# Minibinder variants against a *Lactobacillus delbrueckii* glycosyltransferase family 2 protein

Target sequence: MIYSMEKDAMSMNEKVSVIIPFYNSKEYLRASIIQLQKQSYSNIELLLLDDGSTDGGEAEIEDLIDNKIVFYYCLPHQGVSAARNKGIEEASVVS

Starting design: QKIIIFADLLGKTKGYPDPPEPIIDDGDELIFYVSPKYYDELLKELEEYAKSVKDPKKKKKIILAIAIIKKFKEVFELYYKLYQ

The predicted pose of the binder on its target:
């Protein structure tokens, strides 16, 4: 029963913000974003909060950042709590 | 009501709270914490929460969150394969 209700829920227009902090995750970052983009809900945003990475991972995802669904924020390396707080702030603004 | 999903994709950066409940619903925001550690627990709690809610619009929001959160399983499996 939940499965059929999931399809019906995809017709909603509620904004969904996915806040994704990451640090030095170059090897799986692109694949993870591509996997998350495969969901069919249209009113979604993926907020990528780069916690000061030094591995060049941004270059691997540069083409995915469209400032419509996928947004990128480069932050000082201050830890996941600071990155999450920034994500909440940007989710209030982006919508 | 905004729907916010915090994605702790590595499960190793435990700065954000270990609340007793990985679901926060304060009327203005509906917030879910998704991580490899809490993934199965969160889905179980969401499915039970969806069954208990009588308001059709709110039930539909919870079900939407379930559908989106289920995509995180493939992401977590990818991470474990790359690091193992």
């Amino acid at each position: 029963m939940i499965y059929s209700m999931e399809k019906d829920a995809m017709s909603m227009n509620e904004k969904v913000s996915v806040i994704i902090p990451f640090y030095n995750s170059k090897e799986y970052l692109r694949a993870s974003i591509i996997q998350l983009q495969k969901q069919s809900y249209s009113n979604i945003e993926l907020l990528l909060l780069d916690d000061g990475s030094t591995d060049g991972g941004e270059a691997e995802i540069e083409d995915l950042i469209d400032n419509k669904i996928v947004f990128y924020y480069c932050l000082p390396h201050q830890g996941v709590s600071a990155a999450r707080n920034k994500g909440i702030e940007e989710a209030s603004v982006v919508s | 009501q905004k729907i916010i999903i915090f994605a702790d994709l590595l499960g190793k950066t435990k700065g954000y709270p270990d609340p007793p409940e990985p679901i926060i619903d304060d009327g203005d925001e509906l917030i879910f914490y998704v991580s490899p550690k809490y993934y199965d627990e969160l889905l179980k709690e969401l499915e039970e929460y969806a069954k208990s809610v009588k308001d059709p619009k709110k039930k539909k929001k919870i079900i939407l969150a379930i559908a989106i959160i289920k995509k995180f399983k493939e992401v977590f499996e990818l991470y474990y394969k790359l690091y193992q």

All structures and binding effects described here were predicted by models, and none is an experimental finding.

## 1. I5T/F6K

I5T/F6K was predicted to be severely damaging. In the binder's first strand, Ile5 had contacted target Val16 and Val18 and shared backbone hydrogen bonds with Ser17 and Ile19, while binder Phe6 lay against target Ile19, Arg84 and Ile88. The variant could not be placed reliably, perhaps because polar side chains replaced adjacent hydrophobic ones.

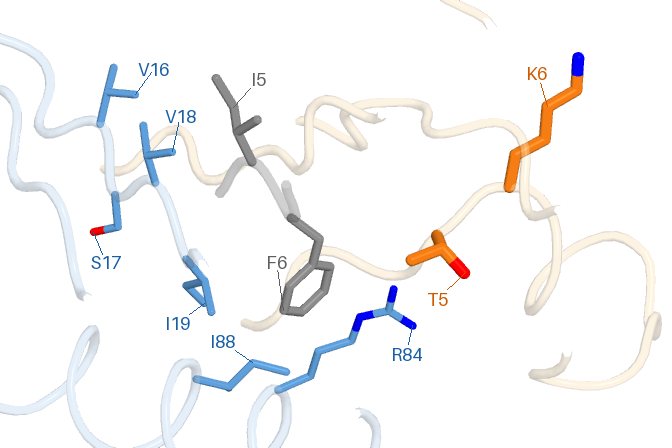
I5T/F6K overlaid on the earlier pose near target Val16–Ile19, Arg84 and Ile88, with old side chains gray, new ones orange and target residues blue. The close-ups each come from a single predicted structure, whose polar contacts are dashed; the text follows the consensus of the predictions, so the two can differ.

## 2. I4K/F72Y

I4K/F72Y ranked lower than the running best. Binder Lys4 kept the strand's contact with target Ile19, reached Ala91 and hydrogen-bonded to Ile88 and Ser92. In the binder's second helix, Tyr72 met target Val18 and Leu36, as phenylalanine had. Placing a charge or hydroxyl among hydrophobic groups may have outweighed the new bonds.

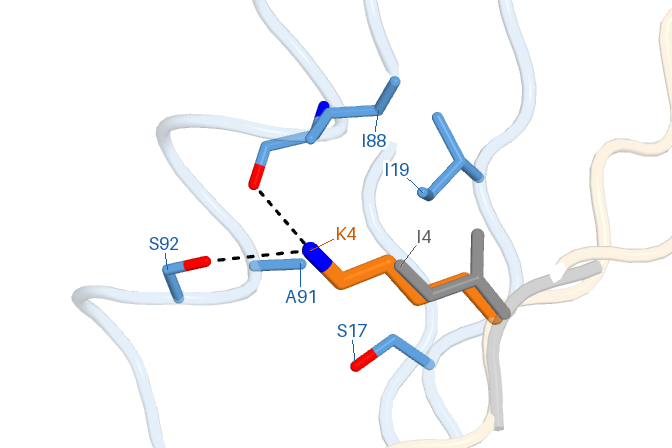
I4K beside target Ile19, Ile88, Ala91 and Ser92.

## 3. A67Y/V75D

Predicted affinity decreased sharply with A67Y/V75D. On the binder's second helix, position 67 shifted from target Glu6 to Met10 and the Ser40 backbone. Binder Val75 had rested against target Ser32, Gln35 and Leu36, whereas aspartate retained only Gln35. A carboxylate plausibly suited this partly hydrophobic site poorly, although the bulky tyrosine may also have contributed.

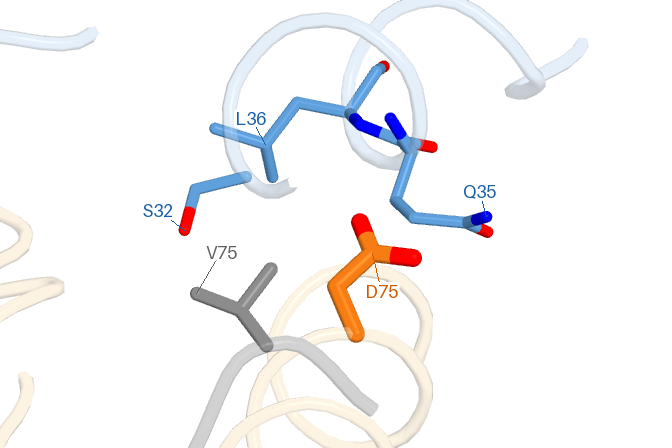
V75D beside target Ser32, Gln35 and Leu36.

## 4. I4F/Y83Q

I4F/Y83Q was predicted to be tolerated. Binder Phe4 extended the contact with target Ile19 to Ser17, Ile88 and Ala91, while Gln83, near the binder's C terminus, lost the tyrosine's contact with target Tyr28. The effects may have offset each other.

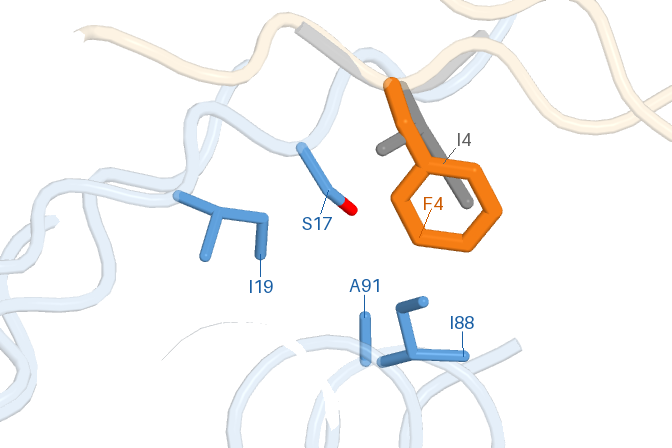
I4F beside target Ser17, Ile19, Ile88 and Ala91.

## 5. A7F/E74A

The ranking barely moved with A7F/E74A. Binder Phe7 kept the backbone pairing with target Ile19, but its ring added no steady contact. Binder Ala74 gave up the glutamate's contact with target Gln35, which therefore appeared dispensable.

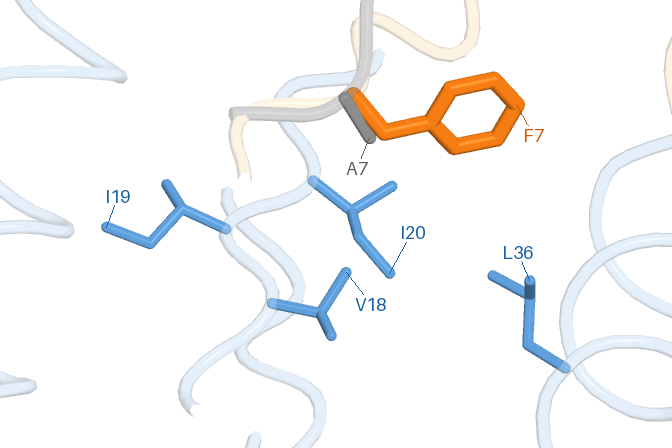
A7F beside target Val18–Ile20 and Leu36.

## 6. F6V/A7L

F6V/A7L was computed to be favorable and became the running best. Binder Val6 retained target Ile19 and Arg84 and exchanged Ile88 for Pro21. Binder Leu7 kept its backbone pairing and reached target Leu36, while binder Ile4 gained target Ile88 and Ala91. A closer hydrophobic fit along the strand was a plausible cause, but neither substitution was tested alone.

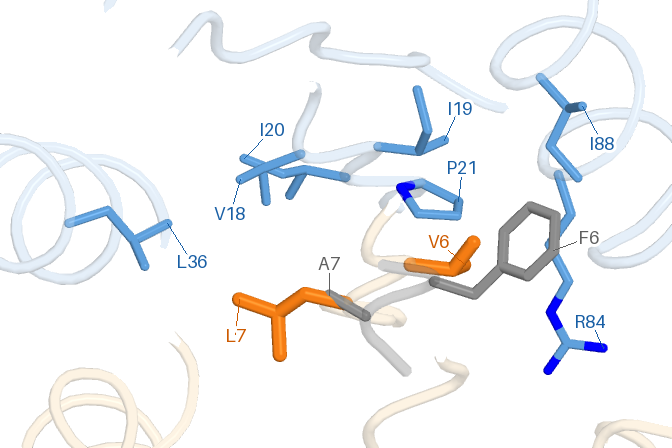
F6V/A7L beside target Val18–Pro21, Leu36, Arg84 and Ile88.

## 7. D18L/I63K

D18L/I63K ranked level with the running best, which still carried F6V/A7L. Binder loop residue Asp18 had only grazed target Arg84, and leucine made no steady contact. Binder Lys63 lost the isoleucine's contacts with target Ile2, Met5, Glu6 and Ala9, suggesting that this helical patch contributed little.

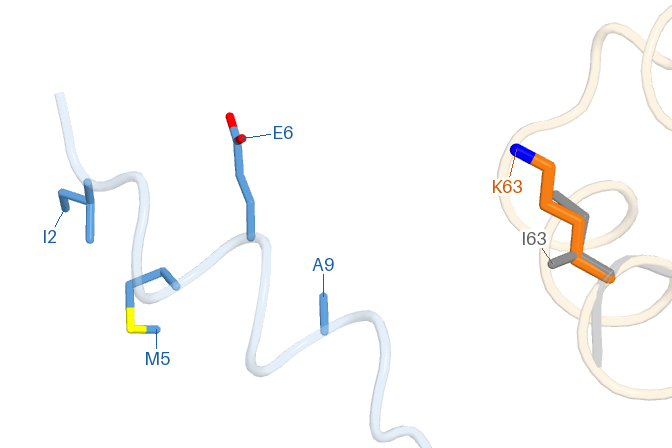
I63K beside target Ile2, Met5, Glu6 and Ala9.

## 8. K2R/Y79F

Predicted affinity was essentially unchanged by K2R/Y79F. Binder Lys2 had hydrogen-bonded to target Ser92 and Ser95; arginine bonded to Ser17, Ala91 and Ser95 and formed a salt bridge with Glu45. Lacking its hydroxyl, binder residue 79 moved from target Tyr28 to Ile20, Leu29 and Ser32. The new contacts brought no evident benefit.

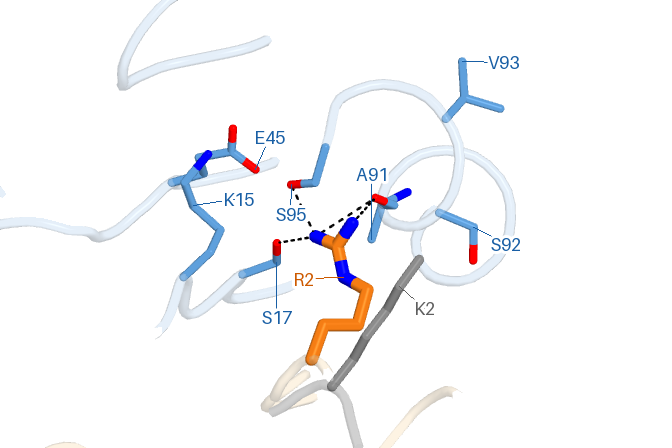
K2R beside target Ser17, Glu45, Ala91, Ser92 and Ser95.

## 9. I63L/A67K

I63L/A67K was computed to be neutral. Binder Leu63 lost steady contact with the target's N-terminal helix, and binder Lys67 kept target Met10 but not Glu6. This end of the interface again appeared permissive.

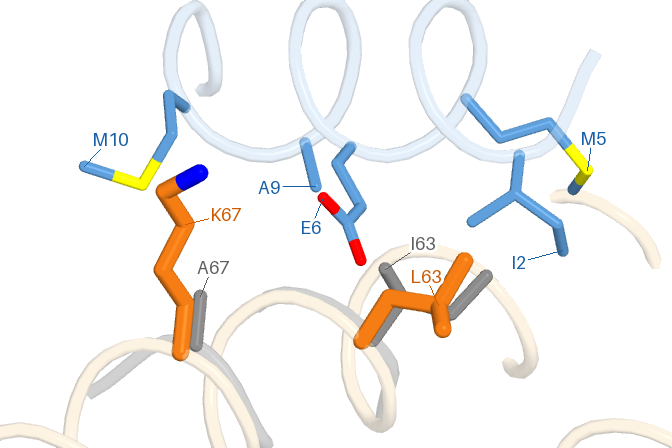
I63L/A67K beside target Ile2, Met5, Glu6, Ala9 and Met10.

## 10. L9V/Y16K

The loop substitutions L9V/Y16K were predicted to be tolerated. Binder Leu9 had contacted target Ile20 and Tyr28 and hydrogen-bonded through its backbone to Pro21 and Ser25, while binder Tyr16 had touched target Gly79 and Val80. Neither replacement held a steady contact, so the contacts did not explain the unchanged rank.

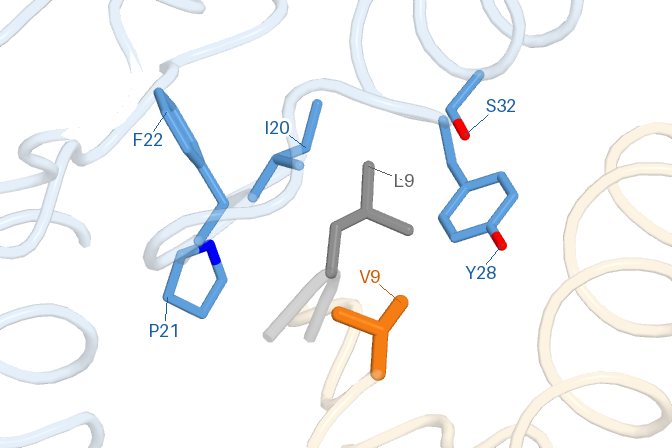
L9V beside target Ile20–Phe22, Tyr28 and Ser32.

## 11. P19D/I31V

P19D/I31V ranked about the same as the running best. Binder loop residue Asp19 formed a salt bridge with target Arg84, which proline had scarcely reached, but binder Asp8 lost its own bridge there, suggesting a mere exchange of partners. In the binder's second strand, the shorter Val31 lost target Ile88.

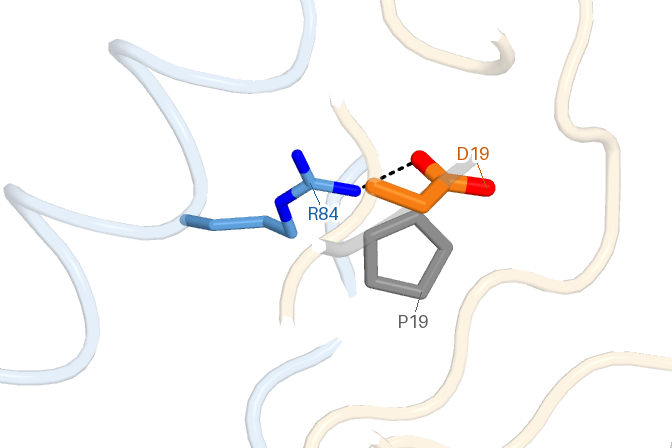
P19D beside target Arg84.

## 12. Y16V/A67V

Y16V/A67V left predicted affinity much as it was. Binder Val16 kept target Val80 but lost Gly79, and binder Val67 touched target Glu6 and Met10, as alanine had. A small hydrophobic side chain seemed adequate at both sites.

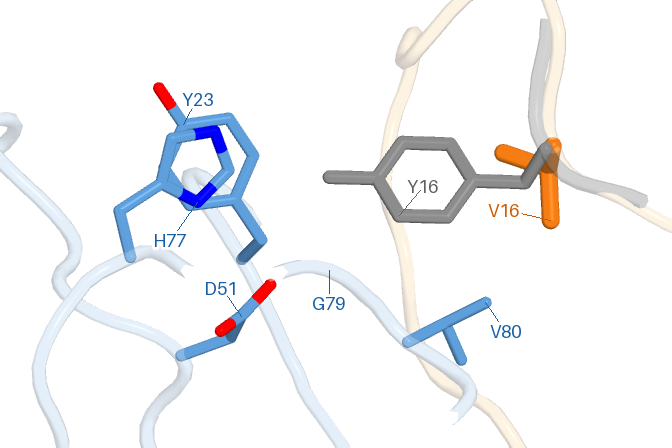
Y16V beside target Gly79 and Val80.

## 13. Y33N/E74D

Y33N/E74D was predicted neither to stabilize nor to destabilize the complex. In the binder's second strand, Asn33 largely lost the tyrosine's contact with target Arg84. Binder Asp74 stayed against target Gln35 and added a hydrogen bond, which may have been worth little in competition with water.

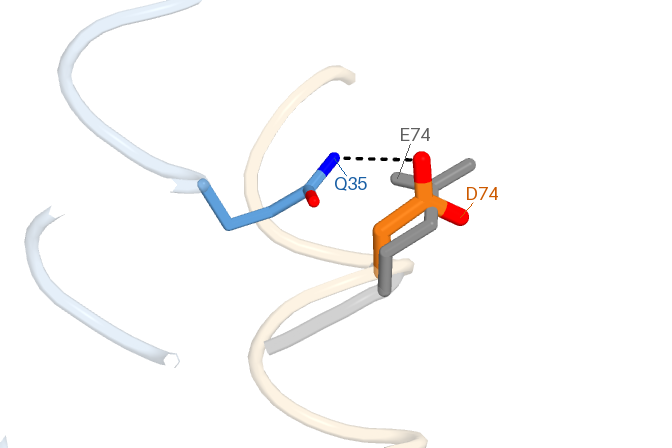
E74D beside target Gln35.

## 14. V6I/K60G

No clear change in rank followed V6I/K60G. Binder Ile6 kept target Ile19 and Arg84 and traded Pro21 for Ile88. Binder Gly60 lost the lysine's salt bridge with target Asp8 and only brushed Ala9 and Met12, suggesting that the bridge was not essential.

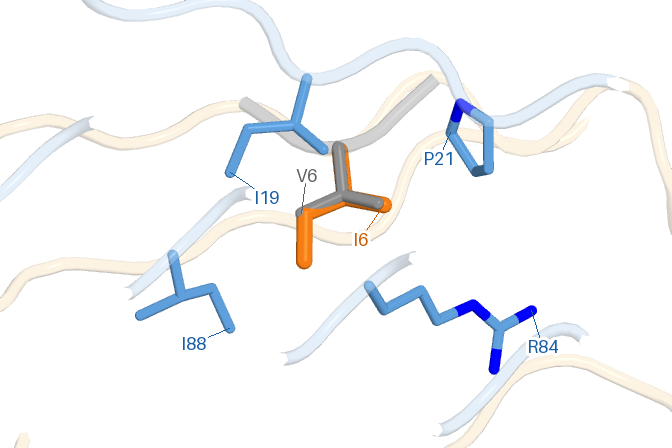
V6I beside target Ile19, Pro21, Arg84 and Ile88.

## 15. L10A/D18W

L10A/D18W was computed to have little effect. Shortening binder Leu10 removed most of its contact with target Pro21, Phe22 and Val80. Binder Trp18 lay against target Val80 and Arg84, possibly compensating, although binder Asp8 lost its salt bridge.

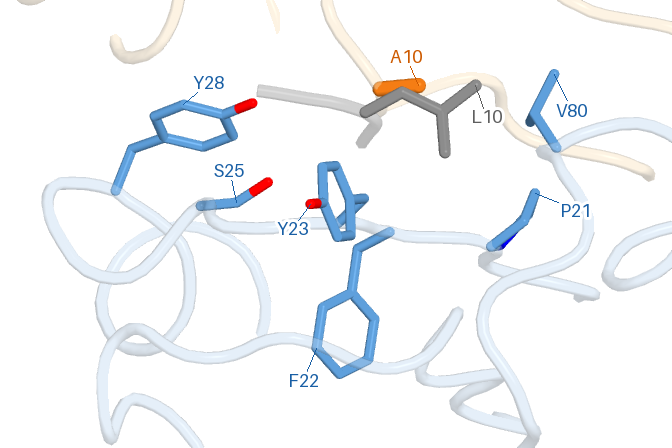
L10A beside target Pro21, Phe22, Tyr28 and Val80.

## 16. V6T/Y33F

V6T/Y33F was predicted to be tolerated. Binder Thr6 contacted target Ile19, Arg84 and Ile88 but no longer Pro21; its valine-like branching may have accommodated the added hydroxyl. Binder Phe33 retained target Arg84 and gained Ile88.

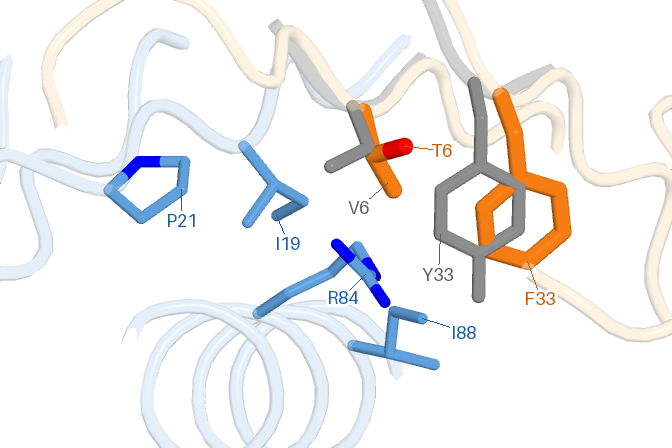
V6T/Y33F beside target Ile19, Pro21, Arg84 and Ile88.

## 17. K2R/L82E

K2R/L82E ranked alongside the running best. Binder Arg2 preserved the lysine's bonds to target Ser92 and Ser95 and added the Ala91 backbone. Binder Glu82 touched target Tyr28 as leucine had, suggesting that this helix end could accept a charge.

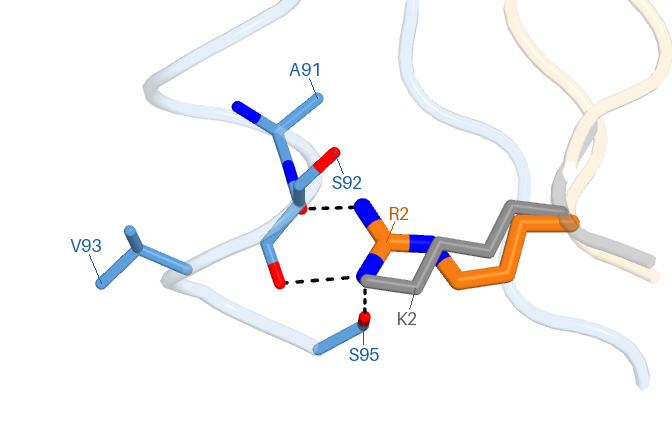
K2R beside target Ala91, Ser92, Val93 and Ser95.

## 18. K2V/I63R

With K2V/I63R, predicted affinity held roughly steady. Binder Val2 lost the hydrogen bonds to target Ser92 and Ser95, and binder Arg63 retained only target Met5. As in earlier variants, neither position seemed to require a particular side chain.

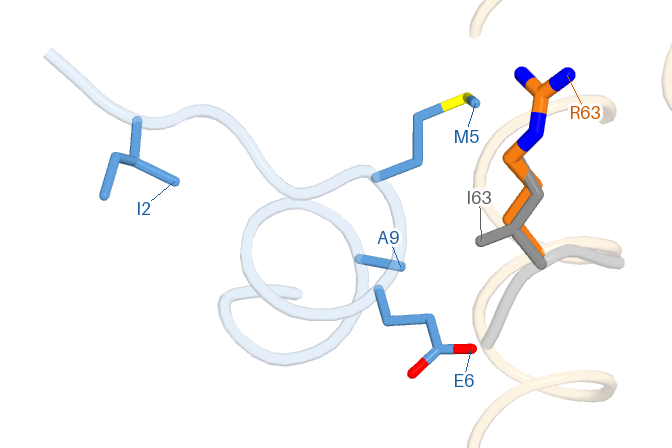
I63R beside target Ile2, Met5, Glu6 and Ala9.

## 19. T13E/E29K

T13E/E29K was predicted to be advantageous and became the running best. Binder loop residue Glu13 met target Tyr23, whereas threonine had made no steady contact. In the binder's second strand, Lys29 exchanged the glutamate's hydrogen bond with target Ser92 for contact with Ile88, and elsewhere binder Glu47 gained target Ile2. The methylene groups of the longer side chains may have improved packing, but the substitutions' effects were not separated.

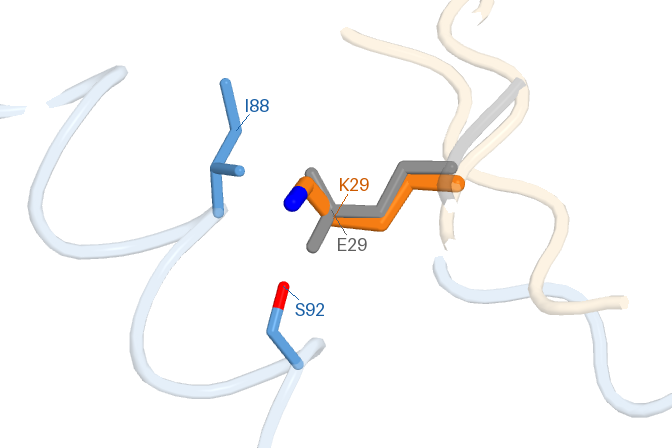
E29K beside target Ile88 and Ser92.

## Final design and target preferences

The best design overall carried F6V/A7L/T13E/E29K and ranked higher than the start, with a confidently predicted interface.

Final sequence: QKIIIVLDLLGKEKGYPDPPEPIIDDGDKLIFYVSPKYYDELLKELEEYAKSVKDPKKKKKIILAIAIIKKFKEVFELYYKLYQ

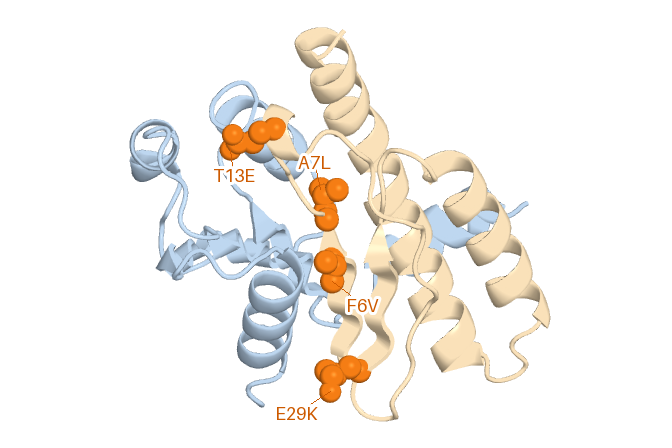
The final complex, with the target pale blue, the binder pale orange and side chains differing from the start as orange spheres.

The predictions favored a binder strand, residues 3–7, paired through its backbone with target Ser17 and Ile19 and bearing mostly hydrophobic side chains. Isoleucine was retained at binder position 5, and isoleucine or phenylalanine suited position 4. Valine, isoleucine and threonine all served at position 6, with leucine at 7 reaching target Leu36.

The binder's second helix supplied the other main surface, with hydrophobic Leu64, Ile68, Phe72 and Val75 covering target Val16, Val18, Leu36 and Tyr41. At the margins, the predictions favored Glu13 and Lys29 together, against target Tyr23 and Ile88. Binder positions 2, 16, 18, 63 and 74 accepted varied side chains, and extra hydrogen bonds or salt bridges did not reliably help.

The predictions argued against added polarity in the core: each lower-ranking variant put a charge at binder position 4, 6 or 75, although always alongside I5T, A67Y or F72Y, which may have shared the responsibility.